# Interface mutations in a minibinder against bacterial ferredoxin

Target, bacterial ferredoxin: MAKVKGDIVIDIEKCKGCEVCIAACPNSVIAMSKKVNGKGYHYSEKVNDECIGCANCAIVCPDGVITVYKVKI

Starting minibinder: GPPISLKDLRILLMEVLKPIQELIEEMFKEGPVDFTPETVFNNKERAKVAKKAYKKLLRVLRKLEKAGNKDHVRAIKRLIRREARIIKKYEN

Predicted starting complex, target first:
Amino acid sequence: MAKVKGDIVIDIEKCKGCEVCIAACPNSVIAMSKKVNGKGYHYSEKVNDECIGCANCAIVCPDGVITVYKVKI
Amino acid sequence: GPPISLKDLRILLMEVLKPIQELIEEMFKEGPVDFTPETVFNNKERAKVAKKAYKKLLRVLRKLEKAGNKDHVRAIKRLIRREARIIKKYEN
């Protein structure tokens, strides 16, 4: 069976810090930054390389700011 | 009531995610797919599961209004509106 690897890109300037994506991630790939974006929101950021590409975070983000990549390795 | 944990929020969200994940797994069988906000939300096959997701989100909202924080409630309300929009957009 092919192994898979995932990755995410978060548009931090559009993130409003609701934390729903953090709850949805099975591998704790996402955490709340202590920094704020240009609108004053603490934003979500990638904090490890354990993403599996399940897309849960993108699905539940109400602001639509997350892109997920899934590739065979 | 007291705020729910992120772990408890995940349990609630899994009921919403399951039918959408089944669709995504089927799409992935056709090869690698980039899951952008556009492709996740603007797909005709996505609309077939949106009715189920909408009903589940209503149940999640009721529970969060009792125990969640205001940011979680706001986010779930926006997701409910999104599922309704998908249902309407792709309704034939």

All structures and effects on binding described here came from computational predictions of the complex, not from measurements.

## F35I

The F35I mutation was predicted to boost binding and was carried forward. In the binder's strand, phenylalanine had rested against target A55 and V68. Isoleucine kept the A55 contact and the backbone hydrogen bond with V68, while binder F28 gained contact with target V71. A β-branched side chain may have suited the strand better.

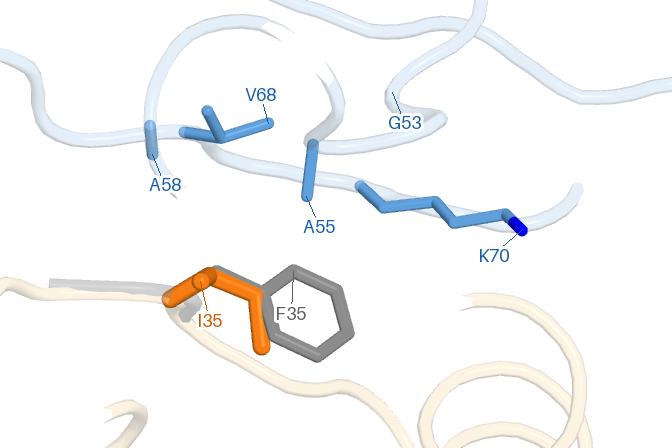
F35I near target A55, V68 and K70, with the old side chain in gray, the new one in orange and target residues in blue. Dashes in these pictures mark polar contacts in a single prediction; some don't hold up in repeat predictions, and the text doesn't count them.

## L13V and R74Y

The L13V/R74Y mutant scored far below the best design so far and was discarded. In binder helix 1, the shorter valine met target V60 instead of V20, and nearby binder L9 lost its contacts with target V20 and A23. In helix 3, tyrosine removed a like-charge pairing with target K16, but also a salt bridge to target D63. Either mutation could have been responsible.

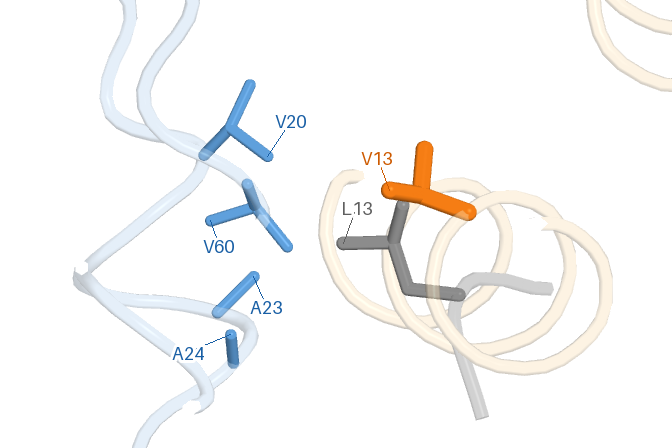
L13V beside target V20, A23, A24 and V60.

## P37V and D71K

With P37V and D71K, predicted affinity increased, and both were retained. Valine lay against target G64, as proline had in this binder loop. In helix 3, aspartate had only grazed target C18, whereas lysine settled against it and formed a salt bridge with target E19. Charge complementarity was a plausible explanation, although D71K was not tested alone.

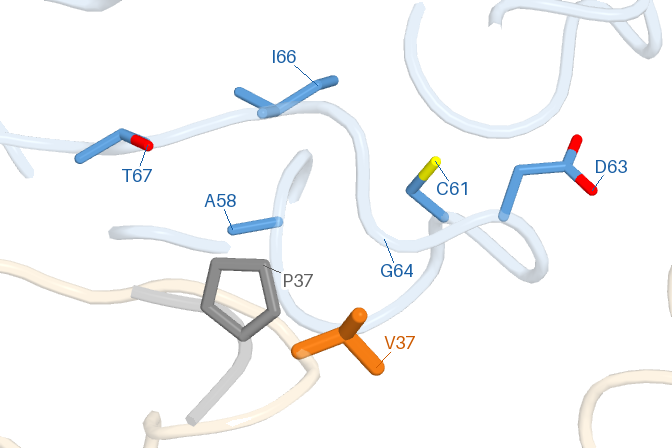
P37V near target D63, G64, I66 and T67.

## R10D and H72F

Together, R10D and H72F were predicted to diminish binding sharply, and neither was kept. Arginine in binder helix 1 had reached target A23 and P26, but the shorter aspartate reached only A23, and binder L13 lost its packing against target V20. Position 72 in helix 3 only skimmed target C18, E19 and V20 with either side chain. The contacts pointed toward helix 1 without isolating the cause.

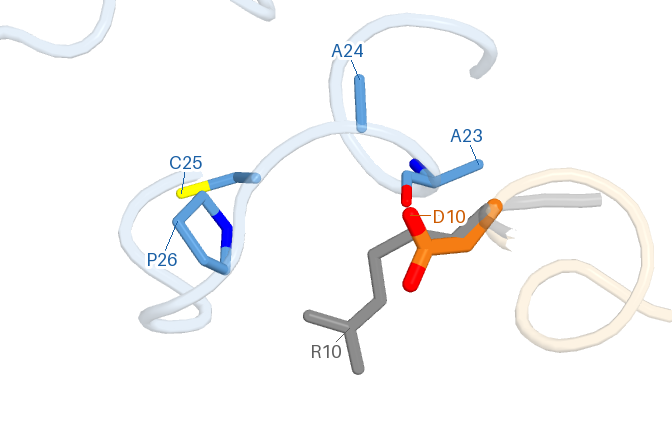
R10D alongside target A23, A24, C25 and P26.

## E83F

The E83F mutant was expected to be a stronger binder and became the best design so far. The glutamate in helix 3 had no consistent partner on the target, and phenylalanine only brushed target I59. Binder V37 shifted from target G64 to I59, while binder I24 and R82 lost their interactions with I59. These mixed changes did not clearly explain the gain.

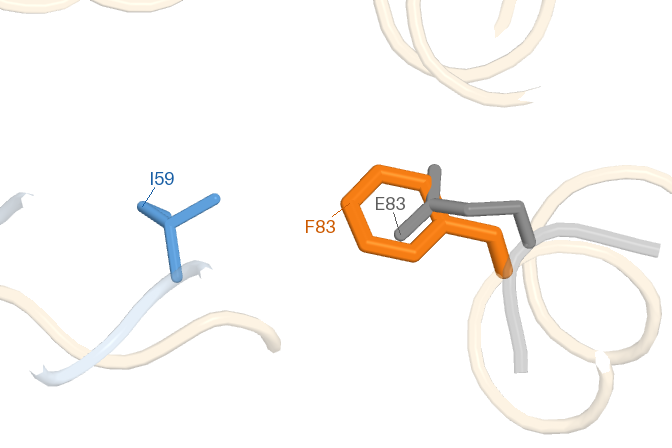
E83F next to target I59.

## Q21N and V33Y

Predicted affinity was essentially unchanged by Q21N with V33Y, so the pair was not adopted. In binder helix 1, asparagine preserved the hydrogen bond to target N56 but lost glutamine's packing and hydrogen bond with target C54. In the strand, tyrosine maintained the backbone pairing with target K70. The C54 interactions were apparently dispensable or offset, perhaps by renewed contact between binder I24 and target I59.

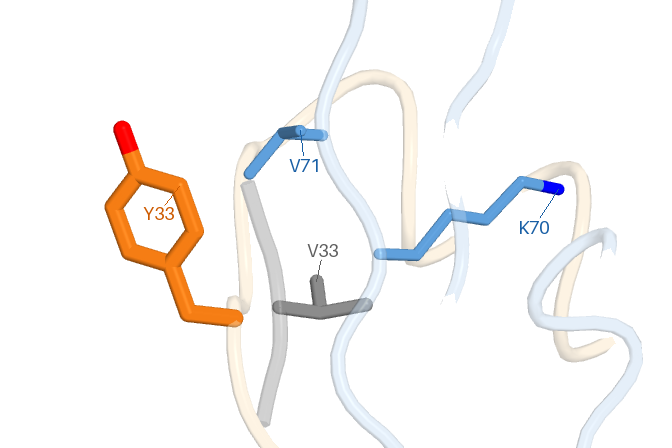
V33Y beside target K70 and V71.

## L17K and R78M

The L17K/R78M mutant was predicted to bind more weakly and was set aside. Leucine in helix 1 had nestled against target N56, I59 and V60. Lysine kept the N56 contact and hydrogen-bonded to the backbone of target A24, but left the hydrophobic I59 and V60. Binder Q21 also lost its hold on target C54. In helix 3, methionine stayed against target P62 without arginine's salt bridge to D63, so both packing and charge may have mattered.

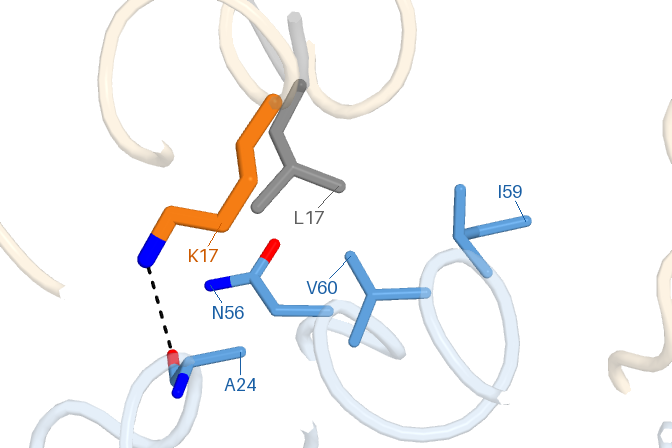
L17K among target A24, N56, I59 and V60.

## L13F and V33E

Combining L13F with V33E decreased predicted affinity, leaving the best design so far in place. Phenylalanine in helix 1 made fuller contact with target V20 and V60 than leucine had. In the strand, however, position 33 lost its backbone hydrogen bond with target K70. Weaker strand pairing may have outweighed the added packing, or the larger ring may itself have fitted poorly.

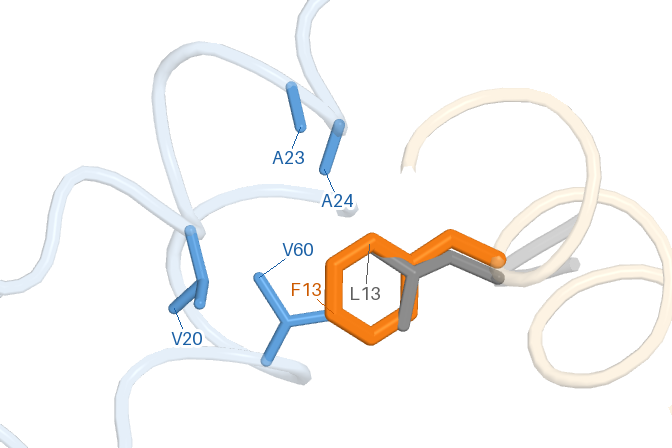
L13F facing target V20, A23, A24 and V60.

## V33M and D34E

The V33M/D34E mutant scored above the best design so far and replaced it. Both mutations lay in the binder's strand. Methionine preserved the backbone bond with target K70, and glutamate reached target T67 as well as Y69, which aspartate had already contacted. Binder I35 also gained contact with target K70. The longer side chains may have seated the strand more fully, though their contributions were not separated.

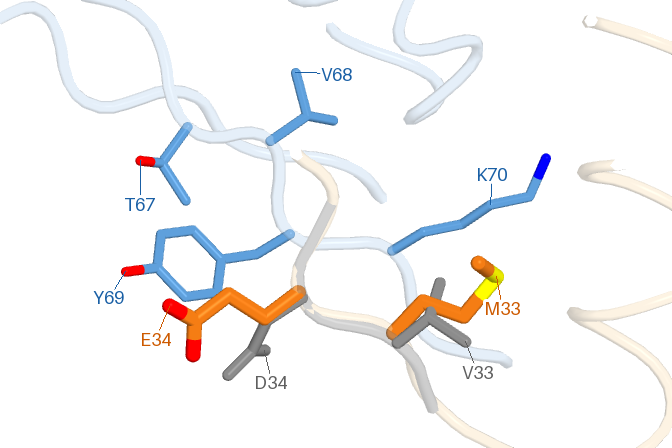
V33M and D34E along target T67, V68, Y69 and K70.

## F28E and M33E

With F28E and M33E, the design was expected to be a much weaker binder, and both were dropped. The ring of F28 in binder helix 1 had spanned target V4, K70, V71 and K72. Glutamate contacted only K70, forming a salt bridge while the existing one from binder E25 disappeared. Position 33 kept its backbone bond, but binder I35 lost contact with target K70. The new ion pair probably could not replace the ring's broad packing.

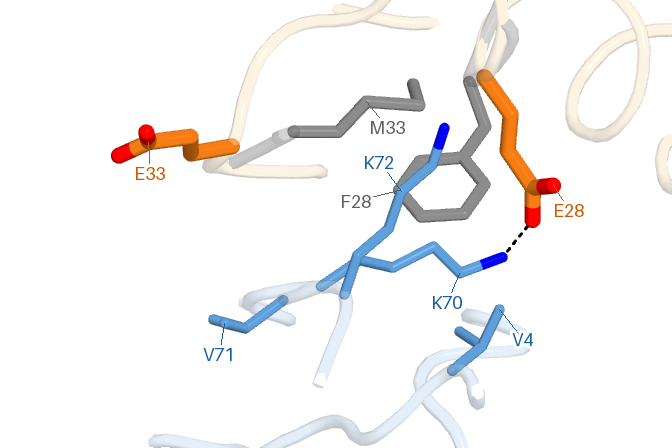
F28E and M33E near target V4, K70, V71 and K72.

## F83M

The F83M mutant scored level with the best design so far, and phenylalanine stayed. The faint contact from this helix 3 position to target I59 vanished, as did a hydrogen bond from binder R82 to the backbone of target C61. Because methionine served about equally well, the earlier E83F gain may have come from replacing glutamate with a nonpolar residue rather than from the ring itself.

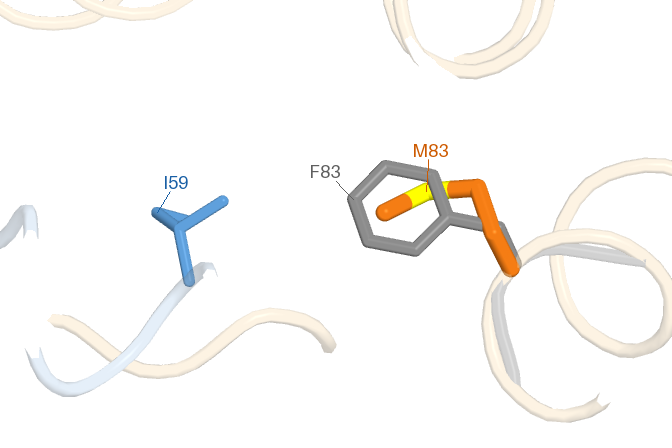
F83M shown with target I59.

## I20M and F28D

For I20M with F28D, both in helix 1, predicted affinity decreased steeply, and the mutant was discarded. Methionine leaned on target I59 as isoleucine had, although binder V37 lost its contact there. Aspartate at position 28 formed a salt bridge with target K70 but gave up target V4, V71 and K72, and the bridge from binder E25 was again lost. The recurring pattern implicated removal of the ring, without clearing I20M.

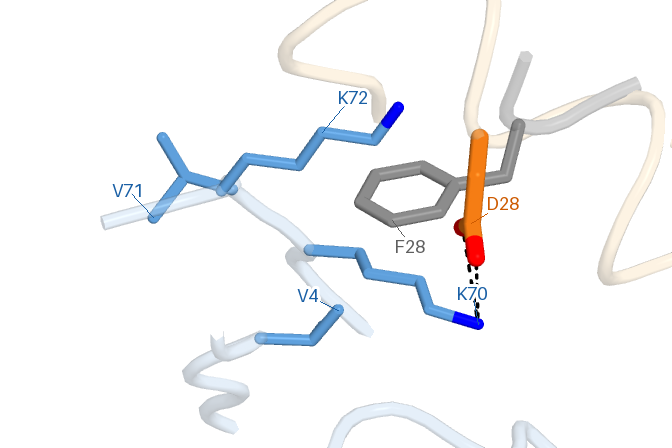
F28D beside target V4, K70, V71 and K72.

## P32I and L79E

The P32I and L79E mutations were jointly predicted to diminish binding and were not retained. In the loop before the binder's strand, isoleucine lost proline's contact with target V71, and the side chain of binder I35 withdrew from target V68 and K70. In helix 3, glutamate still lay against target V60 and P62, a nonpolar surface where a charge was probably costly to desolvate. A hydrogen bond gained between binder R82 and the backbone of target I59 evidently did not compensate.

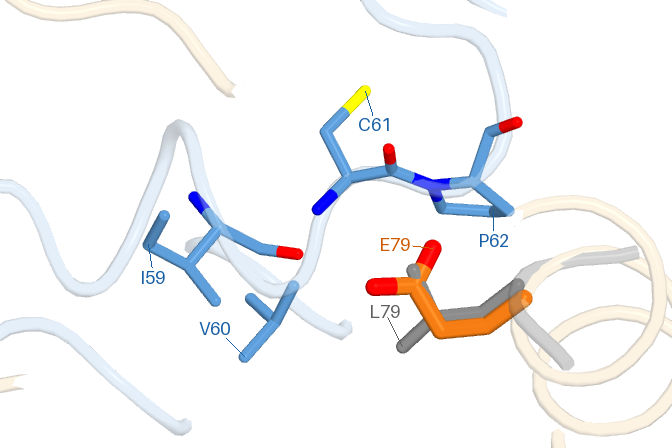
L79E near target I59, V60, C61 and P62.

## E34G

The E34G mutant was predicted to bind more weakly, so glutamate remained. Without a side chain, this strand position only skimmed target T67 and Y69. Its neighbours were also affected: binder M33 lost its backbone bond with target K70, and binder I35 lost contact with target A55 and K70. Glycine's flexibility likely loosened the strand, despite new contacts from binder I24 and V40 to target A55 and I59, respectively.

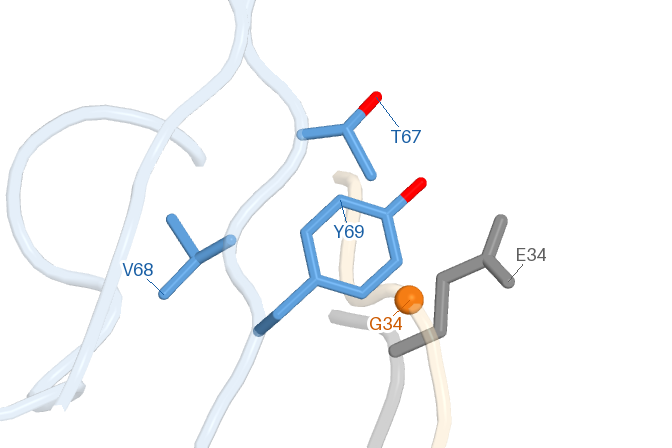
E34G opposite target T67, V68 and Y69.

## L17S and I35T

Introducing L17S and I35T greatly decreased predicted affinity, and neither was carried forward. Serine in helix 1 hydrogen-bonded to target N56 but no longer covered target I59 and V60. Threonine in the strand kept the backbone pairing and the contact with target A55, but lost packing against target V68 and K70. Both mutations traded nonpolar surface for a smaller polar group, and either could have contributed.

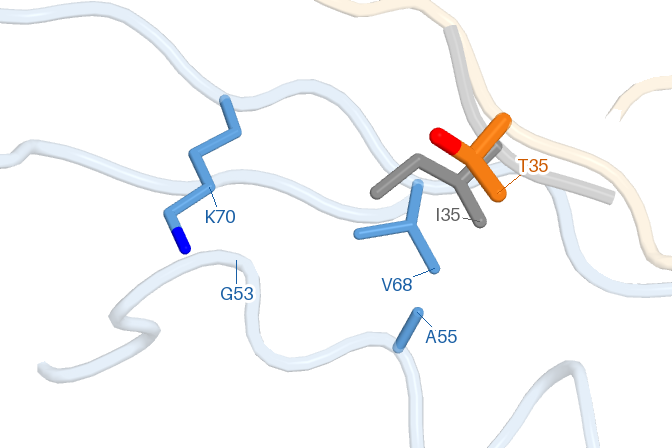
I35T among target G53, A55, V68 and K70.

## F28Q

On its own, F28Q scored below the best design so far and was not kept. Glutamine contacted and hydrogen-bonded to target K70 but did not cover target V4, V71 or K72. That lysine also lost its salt bridge with binder E25 and its backbone bond with binder M33. This single mutation suggested that the ring supported neighbouring interactions as well as making its own.

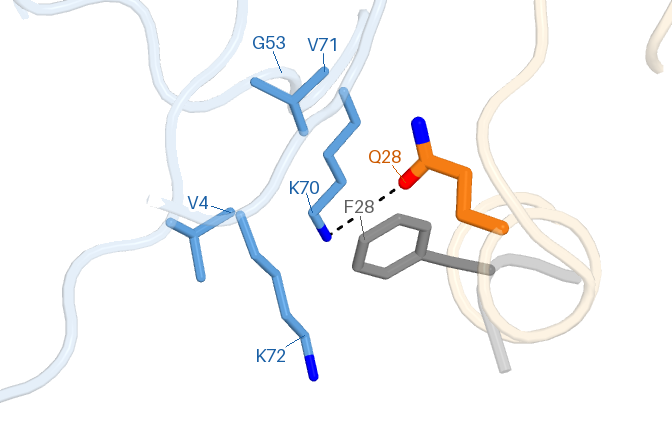
F28Q near target V4, K70, V71 and K72.

## L9I and F28E

The L9I/F28E mutant was expected to be a weaker binder and was set aside. Isoleucine in helix 1 preserved leucine's contact with target A23. Glutamate again reduced the partners of position 28 to target K70, forming a salt bridge as binder E25 lost its own. The penalty was smaller than for F28E with M33E, suggesting that the accompanying mutation influenced its size.

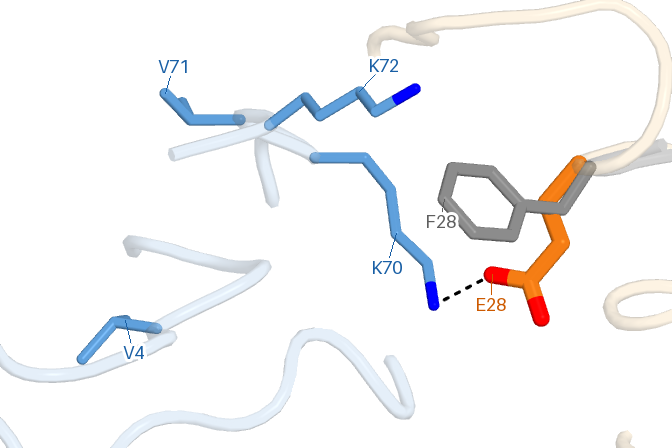
F28E alongside target V4, K70, V71 and K72.

## F35I, P37V, D71K, E83F, V33M and D34E combined

The best design overall carried these six mutations. It scored far above the starting design, and its interface was predicted with confidence.

Final minibinder: GPPISLKDLRILLMEVLKPIQELIEEMFKEGPMEITVETVFNNKERAKVAKKAYKKLLRVLRKLEKAGNKKHVRAIKRLIRRFARIIKKYEN

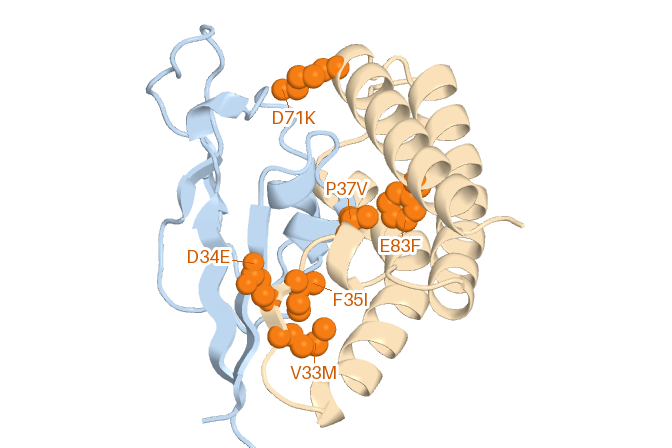
The final complex, with the target in pale blue, the binder in pale orange and side chains that differ from the start as orange spheres.

The predictions favored a binder that covered the target's nonpolar surface with hydrophobic side chains. Binder L17, I20, V37 and L79 gathered around target I59, V60 and P62, while binder L6, L9, R10 and L13 lined target V20 and A23. The aromatic binder F28 spanned target V4 and K70 to K72. The binder's strand paired with target V68 and K70 through its backbone and did best with methionine at 33, glutamate at 34 and isoleucine at 35.

Around this packing, the favored design matched charges, pairing binder E25, K71 and R78 with target K70, E19 and D63, respectively. Binder position 83 accepted either phenylalanine or methionine. The predictions argued against polar or acidic replacements for binder F28 and against glycine at 34. Less directly, because the mutations came in pairs, they also disfavored polar or charged residues at binder positions 17, 35 and 79, acidic residues at 10 and 33, resizing L13, and removing R74 or R78. New hydrogen bonds or salt bridges at binder positions 17 and 28 did not appear to make up for lost hydrophobic packing.